Interviewer: The target is a response regulator from Actinomycetota: MREGLLRCRCEEGCGFSKDEPTSEYRRRPVVSSGPEPTAVKTVLICEDDSNLRTLVRLALGDGYRFFEAPDGPSGLALAHRTQPDLIVLDLMLPGQSGLEVLAELRRADDLAGTPVIVISAWSHSDETAIEAGADRFVAKPFDPNELRDAAVALLEDDGVLD

The starting binder is an antibody Fv: VH: QVQLQQPGAELVKPGASVKLSCKASGYTFTDFLMHWVKQRPGRGLEWIGRILPVNGNTAYNEKFKSKATLTVDKPSSTAYMALSSLTSADSAVYYCARSVGAATGYFGYWGQGTTLTVSS VL: QAVVTQESALTTSPGETVTLTCRSSTGAITTRHDVNWVQEKPDHLFTGLIGGQNLRVPGVPARFSGSLIGDKAALTITGGQTEDEAIYFCALTGRKSAVFGGGTKLTVL

This is the structural model for those sequences.
Amino acid sequence: MREGLLRCRCEEGCGFSKDEPTSEYRRRPVVSSGPEPTAVKTVLICEDDSNLRTLVRLALGDGYRFFEAPDGPSGLALAHRTQPDLIVLDLMLPGQSGLEVLAELRRADDLAGTPVIVISAWSHSDETAIEAGADRFVAKPFDPNELRDAAVALLEDDGVLD
Amino acid sequence: QVQLQQPGAELVKPGASVKLSCKASGYTFTDFLMHWVKQRPGRGLEWIGRILPVNGNTAYNEKFKSKATLTVDKPSSTAYMALSSLTSADSAVYYCARSVGAATGYFGYWGQGTTLTVSS
Amino acid sequence: QAVVTQESALTTSPGETVTLTCRSSTGAITTRHDVNWVQEKPDHLFTGLIGGQNLRVPGVPARFSGSLIGDKAALTITGGQTEDEAIYFCALTGRKSAVFGGGTKLTVL
């Protein structure tokens, strides 16, 4: 028995707070057979600007479950707790730089294989980010289509399987 | 600087198993995916699968799922591919290849390939 | 699984620009896809050229570039050189999958 549930579950409770790392905005239906409902993929957005986090969510669309963190340390903690399928990471974070966050992600057994899209206003930071283990670089201000397409490229097997 | 060392040749009998090695150097072995690719004359290249060394997570081409098993030995920075129940169809050159980024640019750096001959 | 199609052979001359293409049986190749380009020279010498969204492998000459042209992925060699004579493969890659094209033999005369 596979089925869609009308509602996702929040692991931390459905809290609502600006700049808090525990928010969850999506729900996923439950249960059993027939066509298997696919698990909703999760995206962690690590970015201190709440308006930019909203723009990232809008660009990626409502097919994902989102978690958000406003700084490096809370982003790392939330990444370990939620095990996201994708991380969108700003290099300019308070407390701990995005490059330091990336390095820690790659050293962690549970997160090292997680795709990371780096967003940054610095045009020359793309090679540095890739050498540190990023999978895509998207310059700020970003084209919503570019960000969405990067996420699809990293998360899907479209065009290879099927 | 990135180097992937593979033995040049292996000769095995039909029905046996073989474990092909790929020793990595010049980078942090655990940070990047390692892929395996098969090349037969006239058949082009076939992706076999990949492994993430830090945690052993794998993905396989469905065609090879019952044929190949990917593992790593982190202390020696060596990736392995075991091939079972060998037949003449398994005679090929087998390559390991590292990604450029952690999960993208799949085929950035290549080993020299191991020529596997399955012969009775 | 997709069938990936490339020109079987192309000929160019030193100094000329040549474009190799890569087409998928499943539809247009777009910025939603991940494309890799690989060069094979004699004696099974494989070199990665391009991956991801146009990521050039460190050390690969700038004359190699990846792009999308219409429904296809493309590898362009600007100002080709005699040492560029090789077989070029594209690969479509996904999260847990990859498929290679049949390869294009580039002759530089």

Where do they meet?

Designer: The heavy chain lies against target R106, D109 and D135, while the light chain reaches I130, R136, D149 and the acidic tail ending at D162. Every structure and binding effect here is computed, with no binder made or measured. Numbering is sequential along each chain; binder residues are labelled heavy or light, and the rest are the target's.

Interviewer: The first mutant has heavy G to S at position 101 and light L to P at position 55. What happens?

Designer: The glycine grazes A134 and D135; the leucine rests on I130. Predicted affinity falls sharply, and no reliable pose emerges. Proline may distort its loop, but either substitution could be responsible.

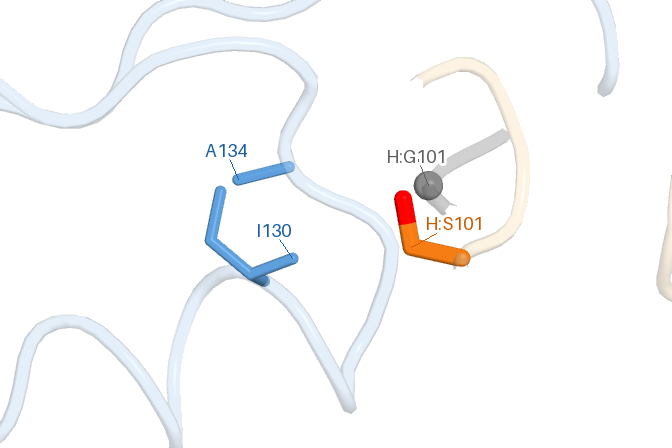
Heavy G to S at position 101 near I130 and A134, with the old side chain gray, the new orange and target residues blue. These views use one predicted model apiece and draw its polar contacts as dashes; only those that persist from model to model count as bonds in the text.

Interviewer: What about light Q to A at position 53 with light R to G at position 95?

Designer: The glutamine touches R136. The arginine contacts P115 and L155, and its backbone hydrogen-bonds to E156 and D157. Predicted affinity falls steeply, with no dependable pose. Shortening both probably removes too much contact surface.

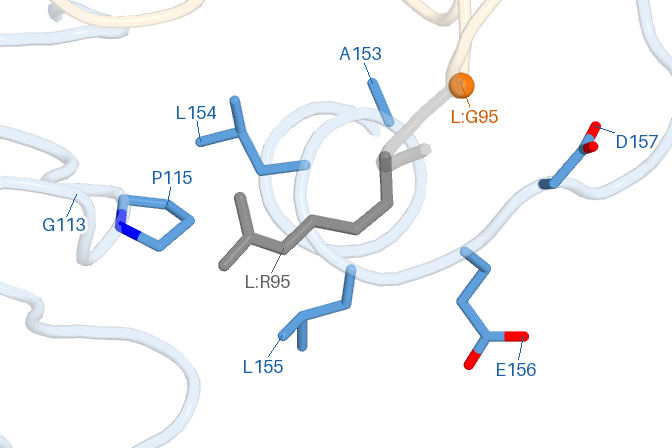
Light R to G at position 95, with P115, L155, E156 and D157.

Interviewer: And heavy G to S at position 101 with light T to V at position 31?

Designer: The glycine skims A134 and D135, and the threonine hydrogen-bonds to D149. Predicted affinity rises, making this the best design so far. In a shifted pose, the serine touches I130 and hydrogen-bonds to D135, the valine stays against D149, and heavy R98 forms a salt bridge with E131. The serine's hydroxyl may help, and proline now looks the likelier culprit in the first mutant.

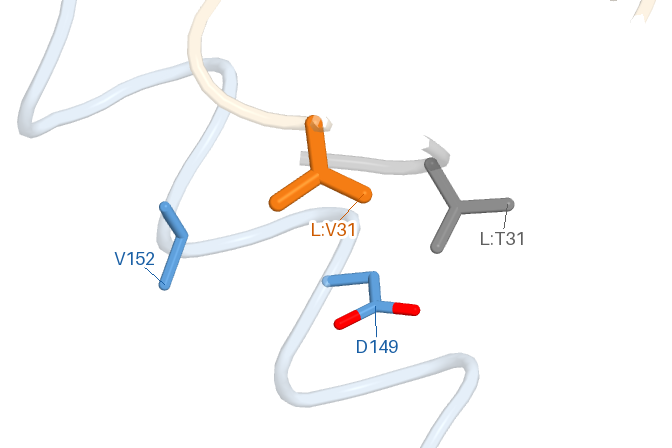
Light T to V at position 31, beside D149 and V152.

Interviewer: Building on that, heavy L to F at position 52 and light S to G at position 97?

Designer: The leucine sits against A112; the serine brushes L161. Predicted affinity falls. The ring reaches A112 and G113, but the binder shifts and loses the E131 salt bridge, which may outweigh that gain.

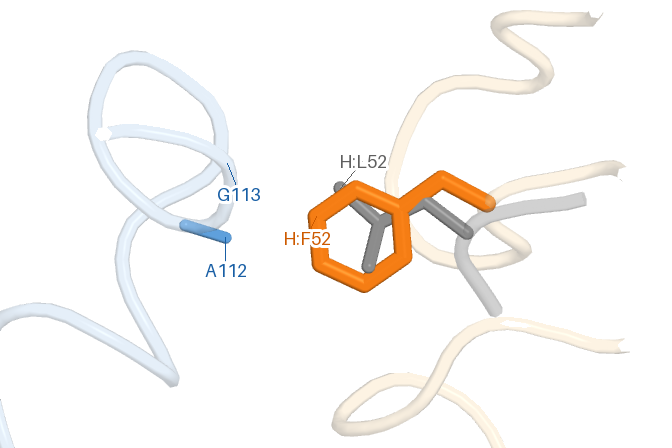
Heavy L to F at position 52, beside A112 and G113.

Interviewer: How about light G to N at position 94 and light R to W at position 95?

Designer: The glycine lightly touches D157 and L161, while the arginine now forms salt bridges with D157 and D158. There is a large fall in predicted affinity, and no trustworthy pose. Tryptophan cannot replace that charge pairing, a plausible cause.

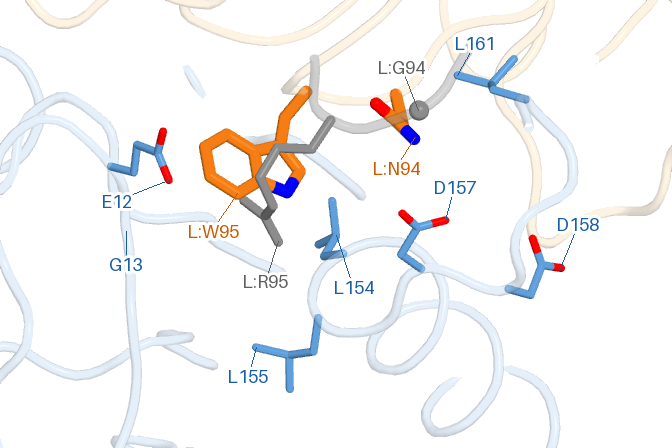
Light G to N at position 94 and R to W at position 95, with D157, D158 and L161.

Interviewer: Light T to G at position 26 with light V to K at position 31?

Designer: The threonine skims V160 through D162, and the valine touches D149. Predicted affinity falls. The lysine meets D149 without forming a salt bridge, and the pose moves, perhaps at the cost of the heavy chain's lost bonds to E131 and D135.

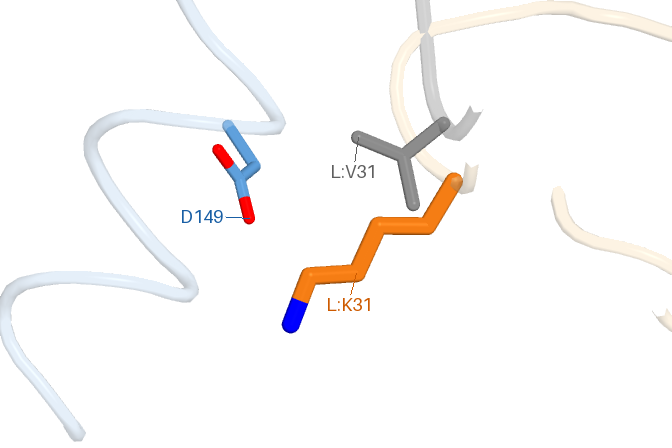
Light V to K at position 31 near D149, with the old binder overlaid on the new pose.

Interviewer: What comes of heavy V to L at position 54 and heavy S to N at position 101?

Designer: The valine contacts A112; the serine contacts I130 and bonds to D135. Predicted affinity falls a long way, leaving the placement uncertain. Both replacements are larger, so crowding is possible.

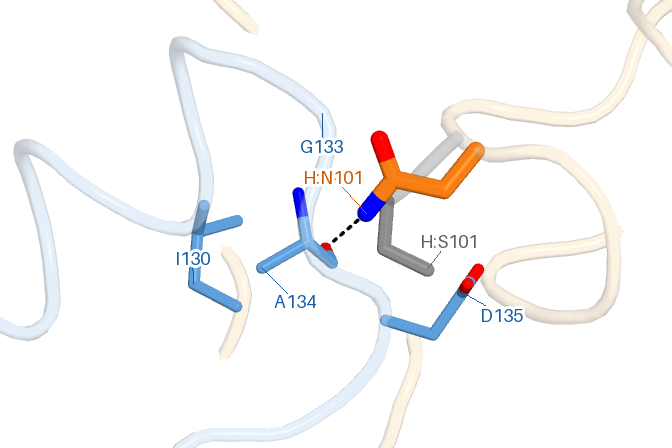
Heavy S to N at position 101, near I130 and D135.

Interviewer: And heavy S to R at position 101 with heavy A to N at position 102?

Designer: Both old residues hydrogen-bond to D135, the alanine through its backbone while touching R106 and G133. Again predicted affinity falls sharply, without a credible pose. This stretch of CDR-H3 may lack room for both larger side chains.

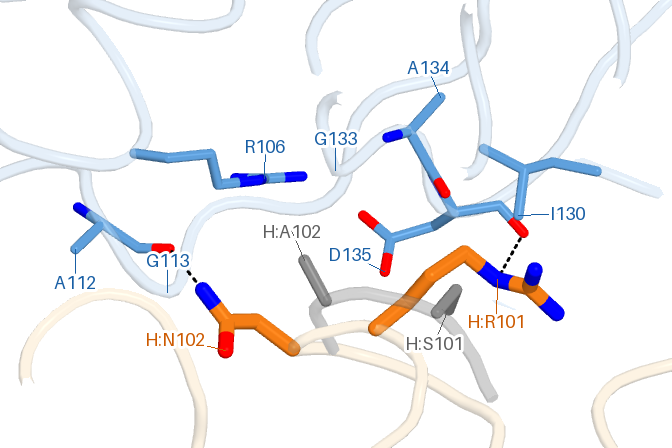
Heavy S to R at position 101 and A to N at position 102, with R106, G133 and D135.

Interviewer: What about light V to Y at position 31 and light H to W at position 33?

Designer: The valine lies against D149, the histidine against V160. The fall in predicted affinity is large. No pose is reliable, so overcrowding by the two rings is only a guess.

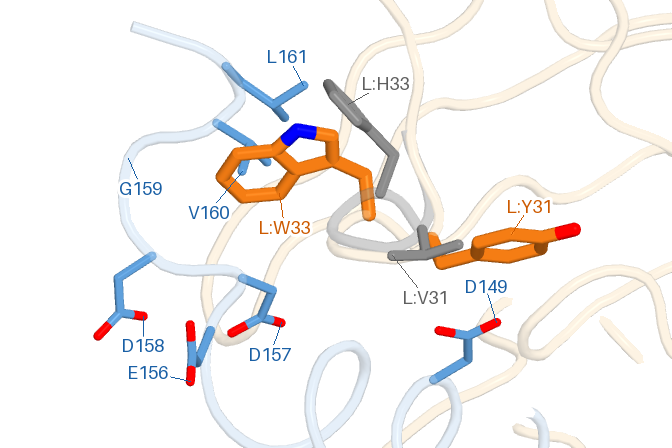
Light V to Y at position 31 and H to W at position 33, overlaid on the earlier pose near D149 and V160.

Interviewer: Heavy Y to W at position 109 with light A to M at position 98?

Designer: The tyrosine just reaches E131, and the alanine L161. Predicted affinity falls steeply. Neither replacement holds a consistent contact, and heavy F32 and R98 lose their contacts with E131, suggesting an indirect effect on the loops.

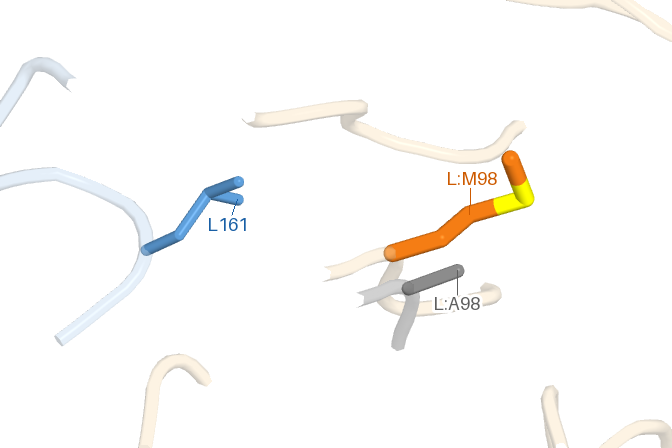
Light A to M at position 98, near L161.

Interviewer: Then heavy Y to F at position 109 with light S to F at position 97?

Designer: The originals only graze E131 and L161, respectively. Predicted affinity falls. Heavy F109 has no stable partner, light F97 merely brushes D157 and D158, and the shifted pose lacks the E131 salt bridge. A nonpolar ring probably offers those acids little.

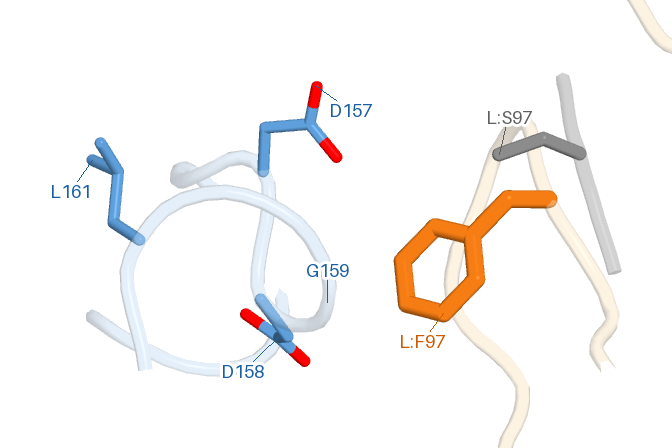
Light S to F at position 97, with D157, D158 and L161.

Interviewer: And heavy L to I at position 52 with light S to R at position 97?

Designer: The leucine rests on A112, and the serine skims L161. Predicted affinity rises, and both substitutions enter the best design so far. The pose shifts: the arginine lies along D158 and L161, bonds to the D158 backbone and forms a salt bridge with D162, while the isoleucine only grazes A112 and G113. Matching the tail's negative charge seems the likelier benefit, even though the E131 salt bridge disappears here too.

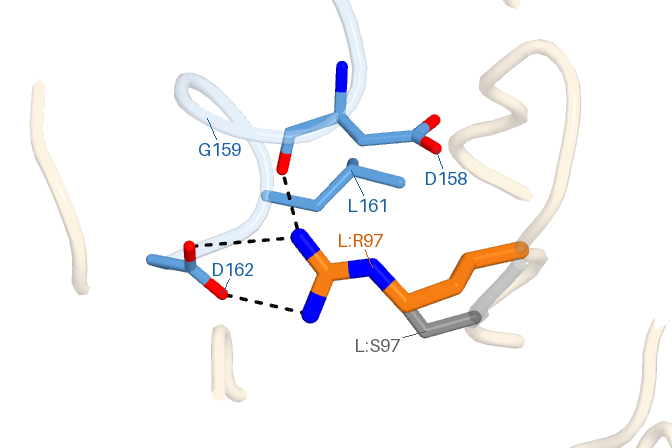
Light S to R at position 97, with D158, L161 and D162.

Interviewer: From there, light T to P at position 26 and light R to I at position 95?

Designer: The threonine bonds to the V160 backbone. The arginine pairs with D135 and hydrogen-bonds to G113, D157 and D158. Predicted affinity falls heavily, with no convincing pose. Every mutant replacing this arginine has fared similarly, which suggests an anchor, though it never changes alone.

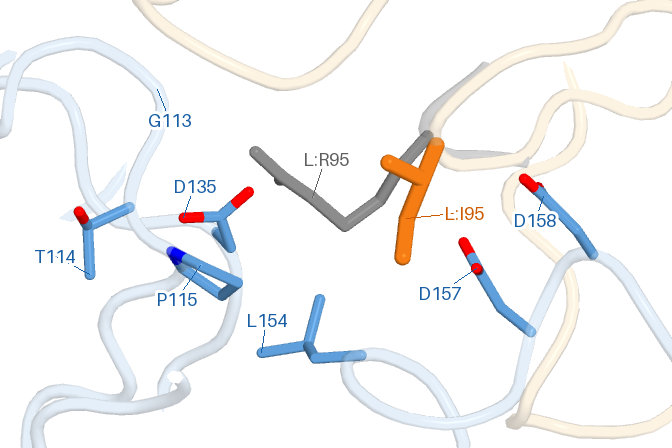
Light R to I at position 95, overlaid on the earlier pose near G113, D135, D157 and D158.

Interviewer: How about heavy A to I at position 102 and light L to P at position 92?

Designer: The alanine touches R106, the leucine L161. Predicted affinity falls. Both contacts survive and the isoleucine adds G133, but light R97 loses its bond to the D158 backbone. Proline may be reshaping CDR-L3.

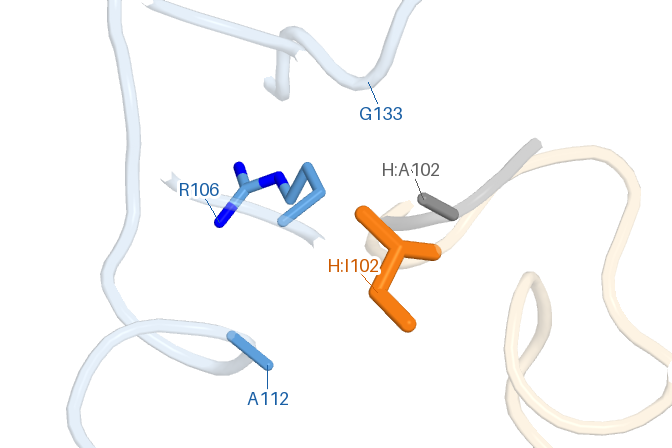
Heavy A to I at position 102, near R106 and G133.

Interviewer: Heavy D to A at position 31 with heavy S to N at position 101?

Designer: The aspartate forms a salt bridge with R107; the serine now touches E131 and bonds to the I130 backbone. This brings a steep fall in predicted affinity. In the altered pose, the alanine brushes R106 and A112, and the asparagine bonds to the A134 backbone. The lost charge pair may matter, as may asparagine, now present in two large falls.

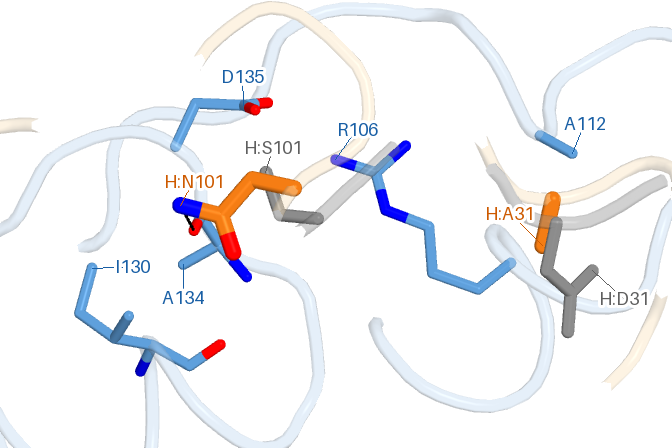
Heavy D to A at position 31 and S to N at position 101 near R106, A112 and A134, with the old binder overlaid on the new pose.

Interviewer: What about heavy V to I at position 100 and light R to L at position 32?

Designer: The valine has no consistent target contact; the arginine touches V152 and forms a salt bridge with D149. Predicted affinity rises, so this becomes the best design so far. The isoleucine also lacks a steady partner, while the leucine settles against D149 and A153 and its backbone bonds to R136. A compact nonpolar side chain may fit that helix better, although the isoleucine could contribute indirectly.

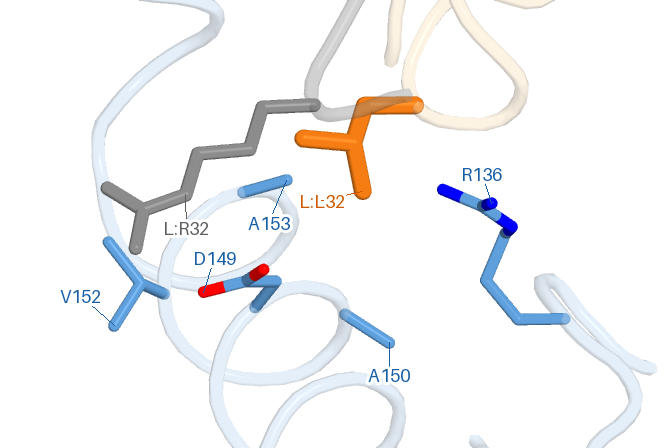
Light R to L at position 32, with R136, D149 and A153.

Interviewer: And heavy V to L at position 54 with light L to Y at position 32?

Designer: The valine contacts D109 and A112; light L32 contacts R136, D149 and A153. Predicted affinity falls. Heavy L54 trades A112 for R107, and the tyrosine gains A150 and a hydrogen bond to E146 but leaves A153. Light L55 also loses I130, so the added bulk may unsettle the wider fit.

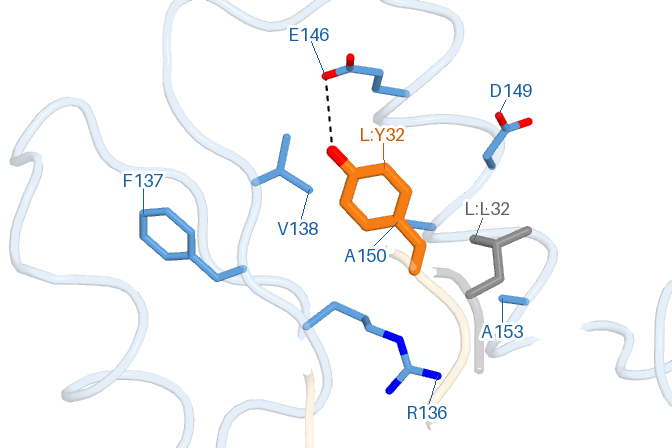
Light L to Y at position 32, with R136, E146, D149 and A153.

Interviewer: Which design is best overall?

Designer: The one carrying heavy I52, I100 and S101 with light V31, L32 and R97. Its modelled interface is confident, and its predicted affinity is far above the start's: VH: QVQLQQPGAELVKPGASVKLSCKASGYTFTDFLMHWVKQRPGRGLEWIGRIIPVNGNTAYNEKFKSKATLTVDKPSSTAYMALSSLTSADSAVYYCARSISAATGYFGYWGQGTTLTVSS VL: QAVVTQESALTTSPGETVTLTCRSSTGAITVLHDVNWVQEKPDHLFTGLIGGQNLRVPGVPARFSGSLIGDKAALTITGGQTEDEAIYFCALTGRKRAVFGGGTKLTVL

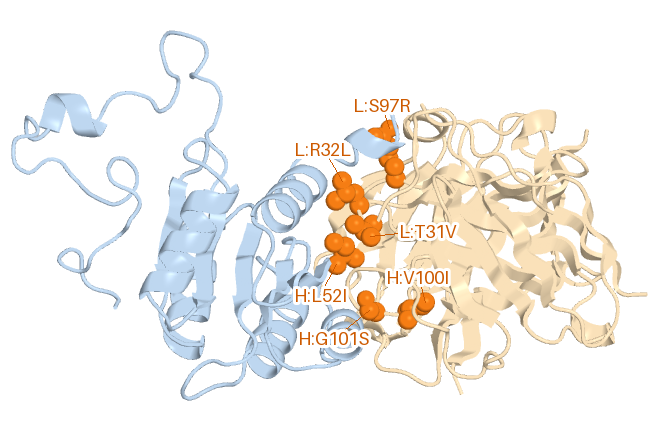
The final complex, with the target pale blue, the binder pale orange and side chains that differ from the start as orange spheres.

Interviewer: What does this target want from a binder?

Designer: Because the substitutions come in pairs, individual preferences are inferred. The predictions favor positive side chains at light positions 95 to 97: light R95 reaches G113, P115 and L154, while light K96 and R97 pair with D157 and D162. They favor leucine at light 32 against D149 and A153, and at light 55 and 92 against I130 and L161. On the heavy chain, they favor aspartate at 31 opposite R107, valine at 54 beside D109 and A112, and small residues at 101 and 102, serine and alanine, near E131 and R106. They argue against replacing light R95, putting proline into the contacting light loops, or adding bulky aromatic rings at the positions tried.